User: The target is the protein component of ribonuclease P from Vagococcus lutrae: MKKKFRIKQEKEFREIMQLKNSFANRHLIIYIRHHNQYHHPRVGLSVGKKLGNAVKRNQVKRYLRQAMQGVFAELPPDIDIILIARPQAANLSYYEMEKNLHHVLRLADIWKDKQ

The starting binder is a nanobody: QVQLQESGGGLVQAGGSLRLSCAASGNTSGIFDMGWYRQAPGKERELVASIISPQIIEYADSVKGRFTISRDNAKNTVYLQMNSLKPEDTAVYYCAAEAVVLSSDGYPRYDPYRYWGQGTQVTVSS

Predicted structure:
Amino acid sequence: MKKKFRIKQEKEFREIMQLKNSFANRHLIIYIRHHNQYHHPRVGLSVGKKLGNAVKRNQVKRYLRQAMQGVFAELPPDIDIILIARPQAANLSYYEMEKNLHHVLRLADIWKDKQ
Amino acid sequence: QVQLQESGGGLVQAGGSLRLSCAASGNTSGIFDMGWYRQAPGKERELVASIISPQIIEYADSVKGRFTISRDNAKNTVYLQMNSLKPEDTAVYYCAAEAVVLSSDGYPRYDPYRYWGQGTQVTVSS
């Protein structure tokens, strides 16, 4: 995912989180800001040390980046999303991770299942 | 930075009911899970019920069908309705909450400290 589509600054994380527009399931948490000034989706990703060692955290990050790329074109065009993995996500397969991502996006009303 | 205050415990006869409440105060932004754990003397603390939203609730098998968890997000309060109580339900009941905070590296993460209340005693007599 290209650098311009990433959220990585603490100030931006804080601003988005302060809106309190958030959704969660057992594995994932998202924070959302609509109508960003960039006019394309942006994604910030967080996988904390409680989830596992560096190898496990990097695997989870890779899975979530790939799953997010699969939905990116269908997201609202001016949305910011902060995606946070809960420790319970550590042992999910890619398919389970993708299903959990779709589920939390549906809770936020920004995703519709294709089938 | 978050304080949890339980109420509603007490003594009740088997078959009776109690309703526990837990109010969160302080910096409650970023709280997601709230729930109840219990600990009987000489036993490990165990999950009773937890709630993220009305659609995402977990119960211990031993309480399914008897206990109901609910949440009032406006008041940052979680409730546990306990029906058909048994002597085996006798324990200290603890409220718990998990939250997301900005960590020292500037990223939003689960708070490394899970928040706990002081506990409320529930005693079920036969």

Where does it sit?

Model: It covers a hydrophobic patch, including target F13, M17, I29 and I84, bordered by the basic R26, K50 and R86. Numbering runs sequentially along each chain, without an antibody scheme. Every structure and effect on binding here comes from computation, not experiment.

User: Does the binder's Y107R variant outperform the starting reference?

Model: No, it is predicted to underperform. In CDR3, arginine still packs against target F13 and adds a hydrogen bond to the L45 backbone, so the contacts don't explain the loss.

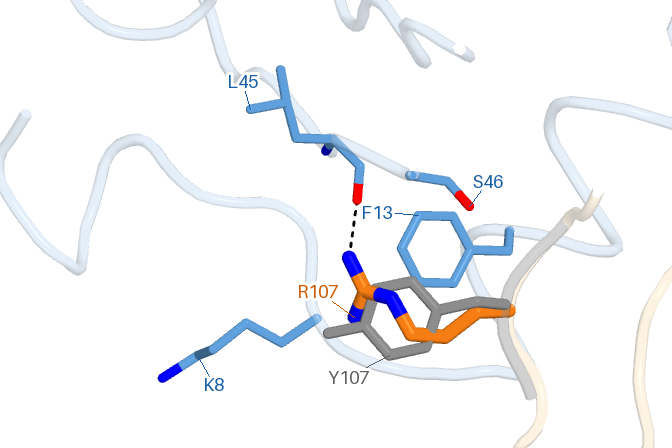
Y107R near target F13 and L45, with the old side chain gray, the new one orange and target residues blue. Only one of the repeated predictions is pictured each time, with dashes for its possible hydrogen bonds; some don't hold up in repeat predictions, and the text doesn't count them.

User: Does P112V retain, exceed or fall short of the reference's predicted binding?

Model: It exceeds it and becomes the reference. The pose shifts, and this CDR3 position moves from target K50 to P87. Binder F32 trades target S22, A24 and Y31 for R86, binder I56 reaches L107, and binder D105 pairs with K49. The benefit may come from this wider rearrangement.

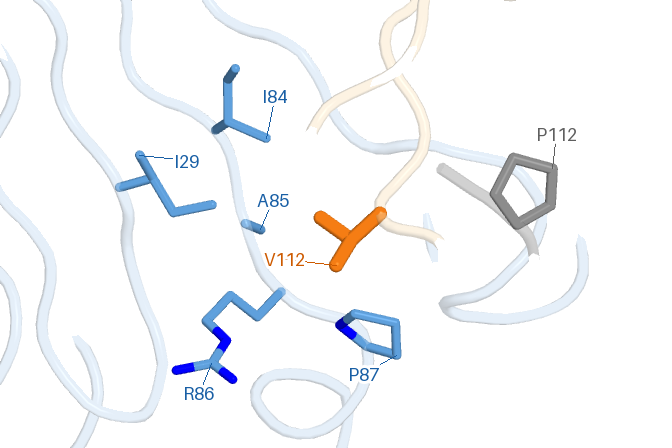
P112V near target R86 and P87, with the old binder laid onto the new pose.

User: Does P108A push affinity up or down?

Model: Down, in the prediction. Alanine keeps this CDR3 position against target E10 and adds F13, while binder D111 gains a hydrogen bond to the target K50 backbone. Those contacts leave the decline unexplained.

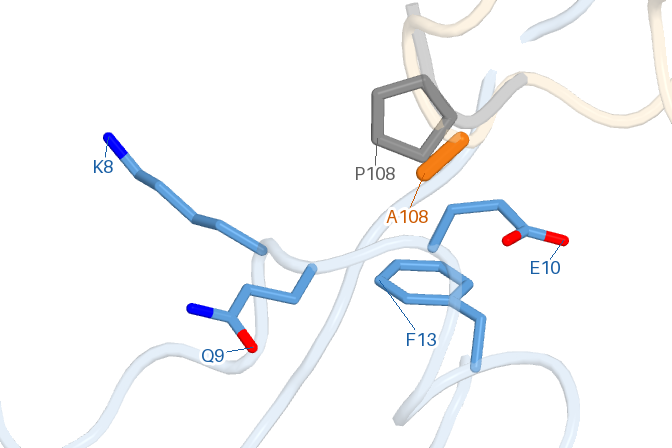
P108A beside target E10 and F13.

User: Does combining D33E, E98W, Y107R and P108A lose or gain affinity?

Model: It gains predicted affinity, and all four carry forward. In CDR1, the longer E33 forms salt bridges with target R26 and R86, where aspartate reaches only R86. In CDR3, W98 gives up its R86 bridge, R107 has no stable partner, and A108 stays against target E10. Binder Y110 adds contacts with target G48 and I84. Two of these substitutions hurt alone, so context appears to matter, and none can take sole credit.

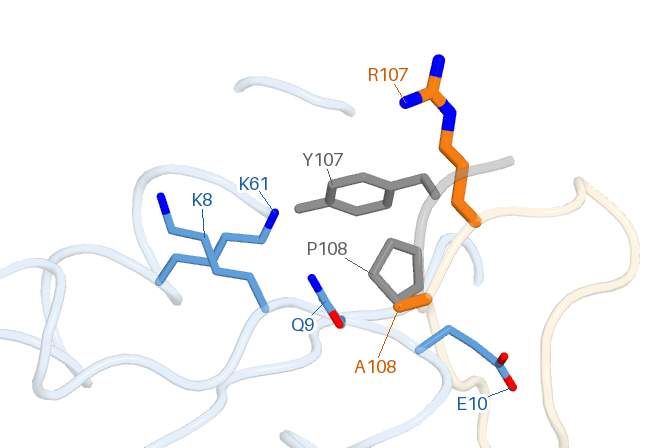
P108A and Y107R with target E10 and K61.

User: Does Y110D make this a weaker binder?

Model: Yes, it is predicted to be far weaker. This CDR3 tyrosine lies against target F13, M17, S46 and I84, with backbone hydrogen bonds to S46 and G48. With aspartate, the binder cannot be placed reliably, probably because burying a charge in that greasy patch is costly.

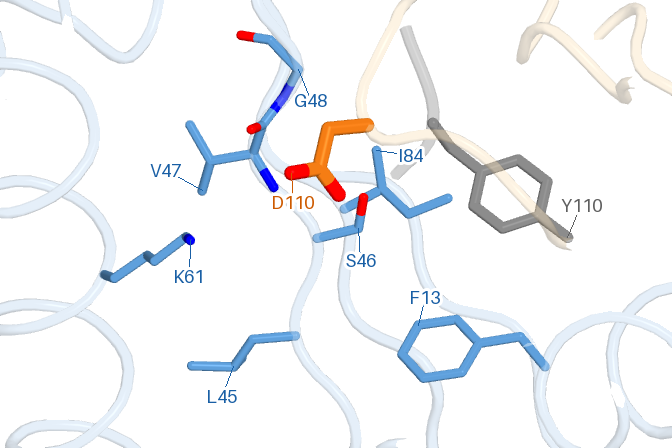
Y110D laid onto the earlier design's pose, near target F13, S46 and I84.

User: Does F32H outperform the reference?

Model: No, they are predicted to perform alike, so F32 stays. In CDR1, histidine keeps target I29 and exchanges R86 for A24, suggesting that either ring can serve.

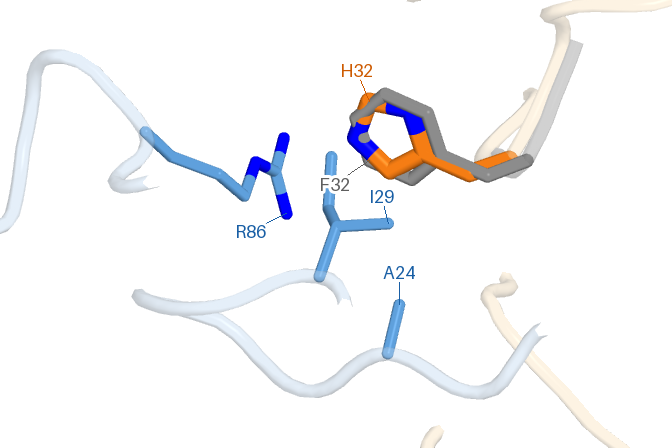
F32H among target A24, I29 and R86.

User: Does a step with S29Y, F32V, V112S and Y113E retain, exceed or fall short of the reference's binding?

Model: It is predicted to fall short. In CDR1, Y29 gains packing against target M17, Q18 and K20, while V32 loses R86. In CDR3, S112 only grazes target K50 and P87, and E113 turns packing against K50 into a salt bridge. Lost nonpolar contact may outweigh the additions, though no substitution is isolated.

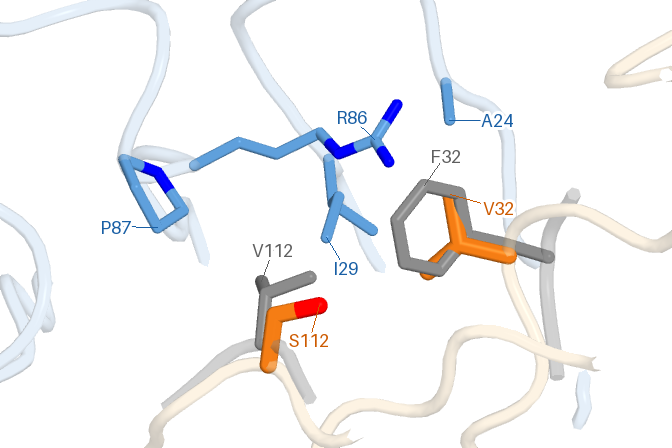
F32V and V112S near target I29, R86 and P87.

User: Which way does A108S push affinity?

Model: Neither way, by the prediction, so alanine stays. Serine replaces packing against target E10 with hydrogen bonds to the K8 and E10 backbones and contact with F13. Binder R109 meanwhile leaves target G48 and K49, perhaps cancelling any benefit.

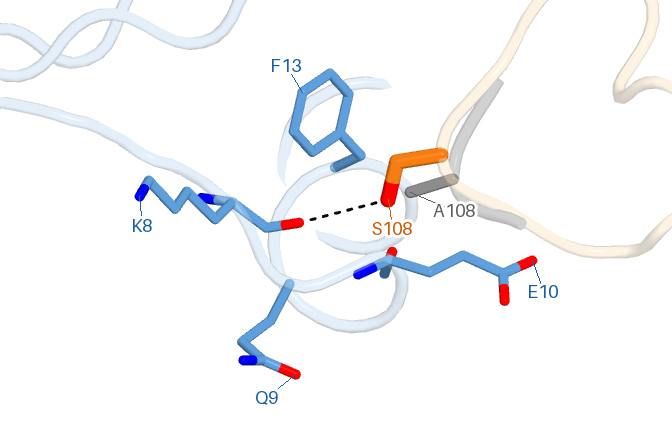
A108S beside target K8, E10 and F13.

User: Does E33Y lose or gain affinity?

Model: It loses a great deal of predicted affinity. The salt bridges to target R26 and R86 disappear, and tyrosine finds no lasting partner. Contacts also change in CDR2 and CDR3, suggesting that the acid helps position the whole binder.

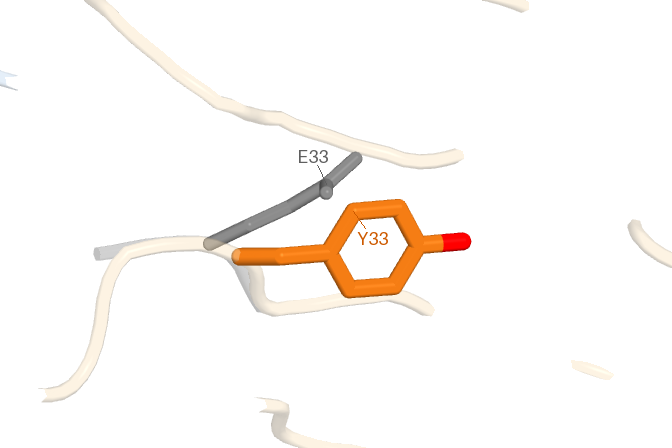
E33Y with the old binder laid onto the new pose and no target residue close enough to draw.

User: Does Y110V weaken binding?

Model: No, predicted binding strengthens, making this the reference. Valine keeps target F13, M17, S46 and I84, although the G48 backbone bond goes. Binder V100 now reaches target M17, and binder L102 reaches F13 and R14. A smaller hydrophobic side chain may let the loop settle against that helix.

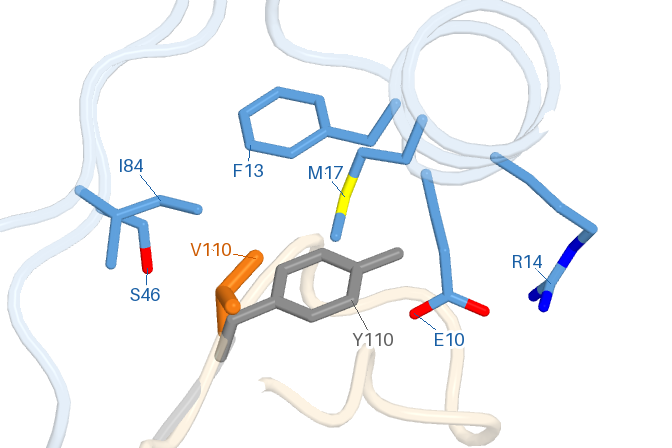
Y110V among target F13, M17, S46 and I84.

User: Does I52N outperform this reference?

Model: No, it is expected to underperform. In CDR2, isoleucine rests against target A24 and N25, whereas asparagine only brushes A24. Binder I56 also loses N25, so nonpolar bulk here seems to support neighbouring contacts.

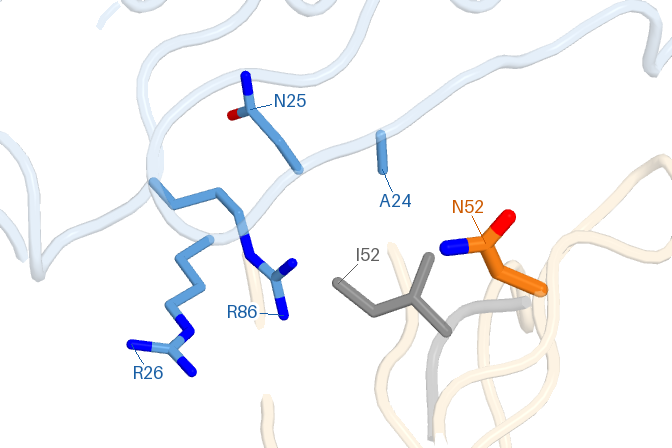
I52N beside target A24 and N25.

User: Does G106Y retain, exceed or fall short of the reference's binding?

Model: It falls short in the prediction. The backbone of this CDR3 glycine hydrogen-bonds to target E10. Tyrosine makes no persistent contact, and binder S103 and R107 lose their E10 bonds too. Glycine probably permits a turn that tyrosine disfavors.

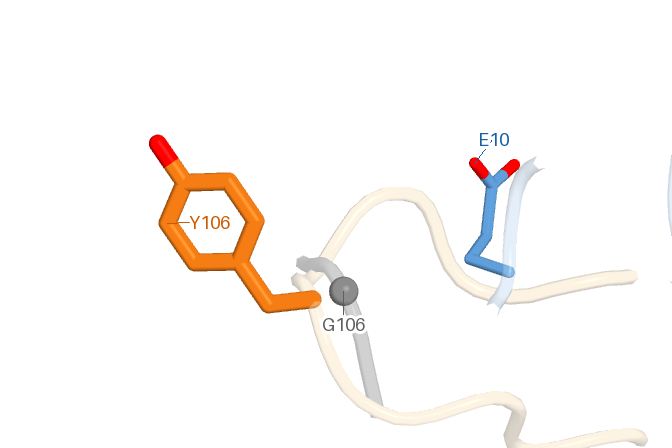
G106Y near target E10.

User: Does E58T move affinity up or down?

Model: Predicted affinity holds about level, and E58 stays. This CDR2 salt bridge to target R26 becomes a hydrogen bond, which apparently suffices.

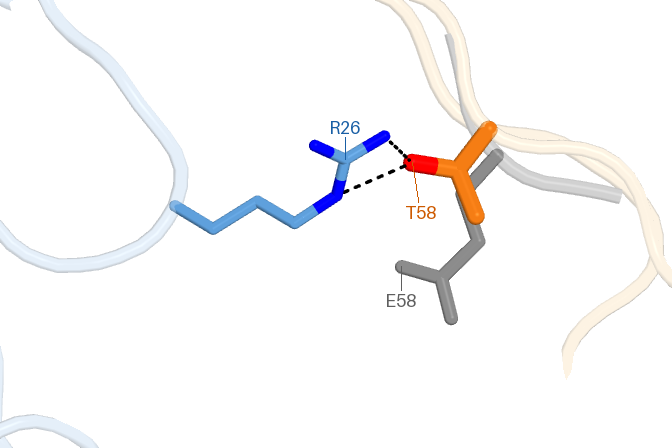
E58T beside target R26.

User: Does a step with I52N, W98E, V100Y and S103Y lose or gain affinity?

Model: It loses predicted affinity. E98 restores a salt bridge to target R86, and Y100 keeps valine's contacts with M17 and Y31. However, N52 loosens against target A24 and N25, and Y103 forfeits the hydrogen bond to E10. I52N hurts alone and plausibly contributes here.

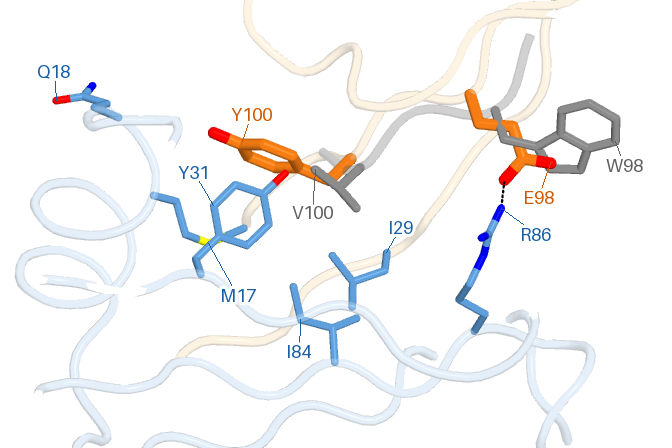
V100Y and W98E near target M17, Y31 and R86.

User: Do E33M, D105A, R109S and Y113D together make a weaker binder?

Model: Yes, far weaker as modelled. A105 and S109 remove like charges near target E10 and K49, and D113 forms a salt bridge with K50. But M33 loses the bridge to target R86, S109 loses packing against G48 and K49, and binder S103, R107 and A108 lose their E10 hydrogen bonds. These losses may outweigh the relief from repulsion.

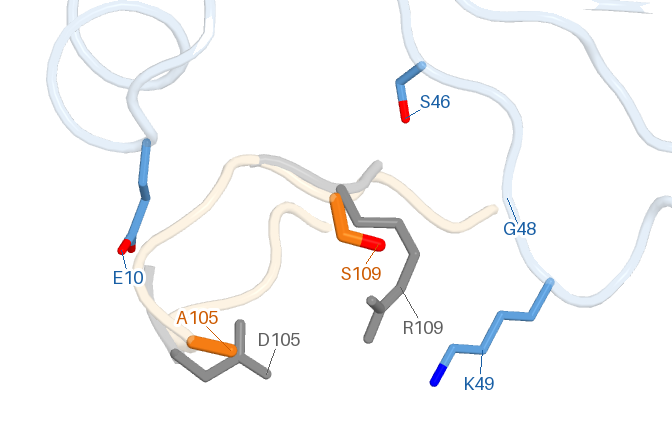
R109S and D105A near target E10, G48 and K49.

User: Does the variant with I52Y, I57D, A108W and V110L outperform the reference?

Model: No, it is predicted to underperform by a wide margin. Y52 adds target R26, position 57 still has no stable partner, and L110 keeps valine's contacts. W108 loses target F13 and the backbone bond to E10, bonding to K8 instead. Binder L102 comes off target F13 and M17, so the combined bulk may displace CDR3, though no single cause can be separated.

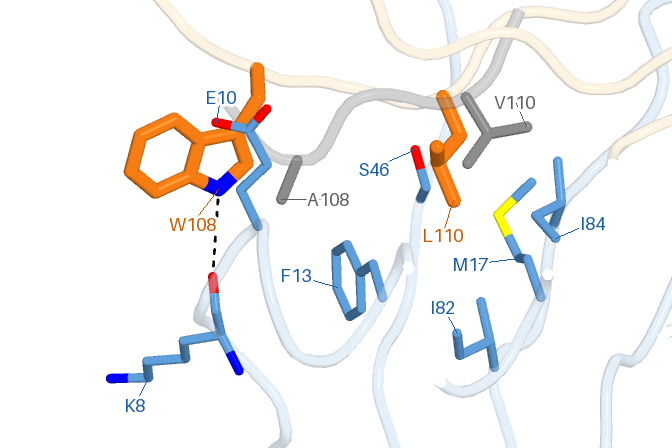
V110L and A108W near target E10, F13, M17 and I84.

User: Which design is best overall?

Model: The one carrying D33E, E98W, Y107R, P108A, Y110V and P112V. Its interface is confidently modelled, and its predicted binding is far better than that of the starting design.

Its sequence is: QVQLQESGGGLVQAGGSLRLSCAASGNTSGIFEMGWYRQAPGKERELVASIISPQIIEYADSVKGRFTISRDNAKNTVYLQMNSLKPEDTAVYYCAAWAVVLSSDGRARVDVYRYWGQGTQVTVSS

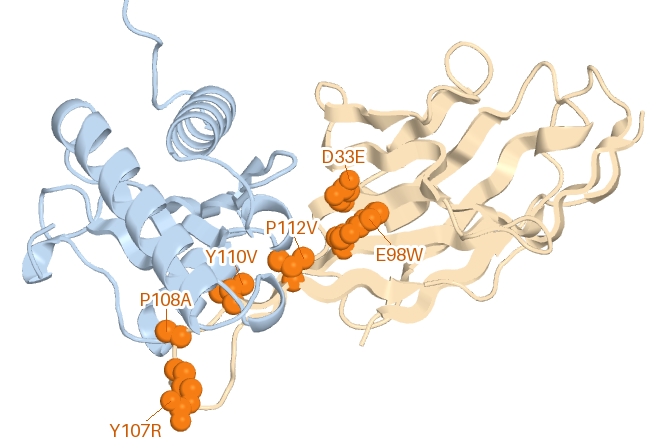
The whole final complex, with the target pale blue, the binder pale orange and side chains that differ from the start as orange spheres.

User: What does this target want from a binder?

Model: The predictions favor a compact hydrophobic residue at binder position 110 against target F13, M17 and I84, supported by binder V100 and L102. They favor valine at 112 against target P87, isoleucine at 52 against A24 and N25, and an acid at 33 facing R86. Glycine at 106 appears to help the loop hydrogen-bond to target E10.

There is some latitude, with histidine tolerated at binder position 32, threonine at 58 and serine at 108. The predictions disfavor aspartate at 110, asparagine at 52, and tyrosine at 33 or 106. They also caution against combinations that add salt bridges while sacrificing existing packing or the hydrogen bonds around target E10.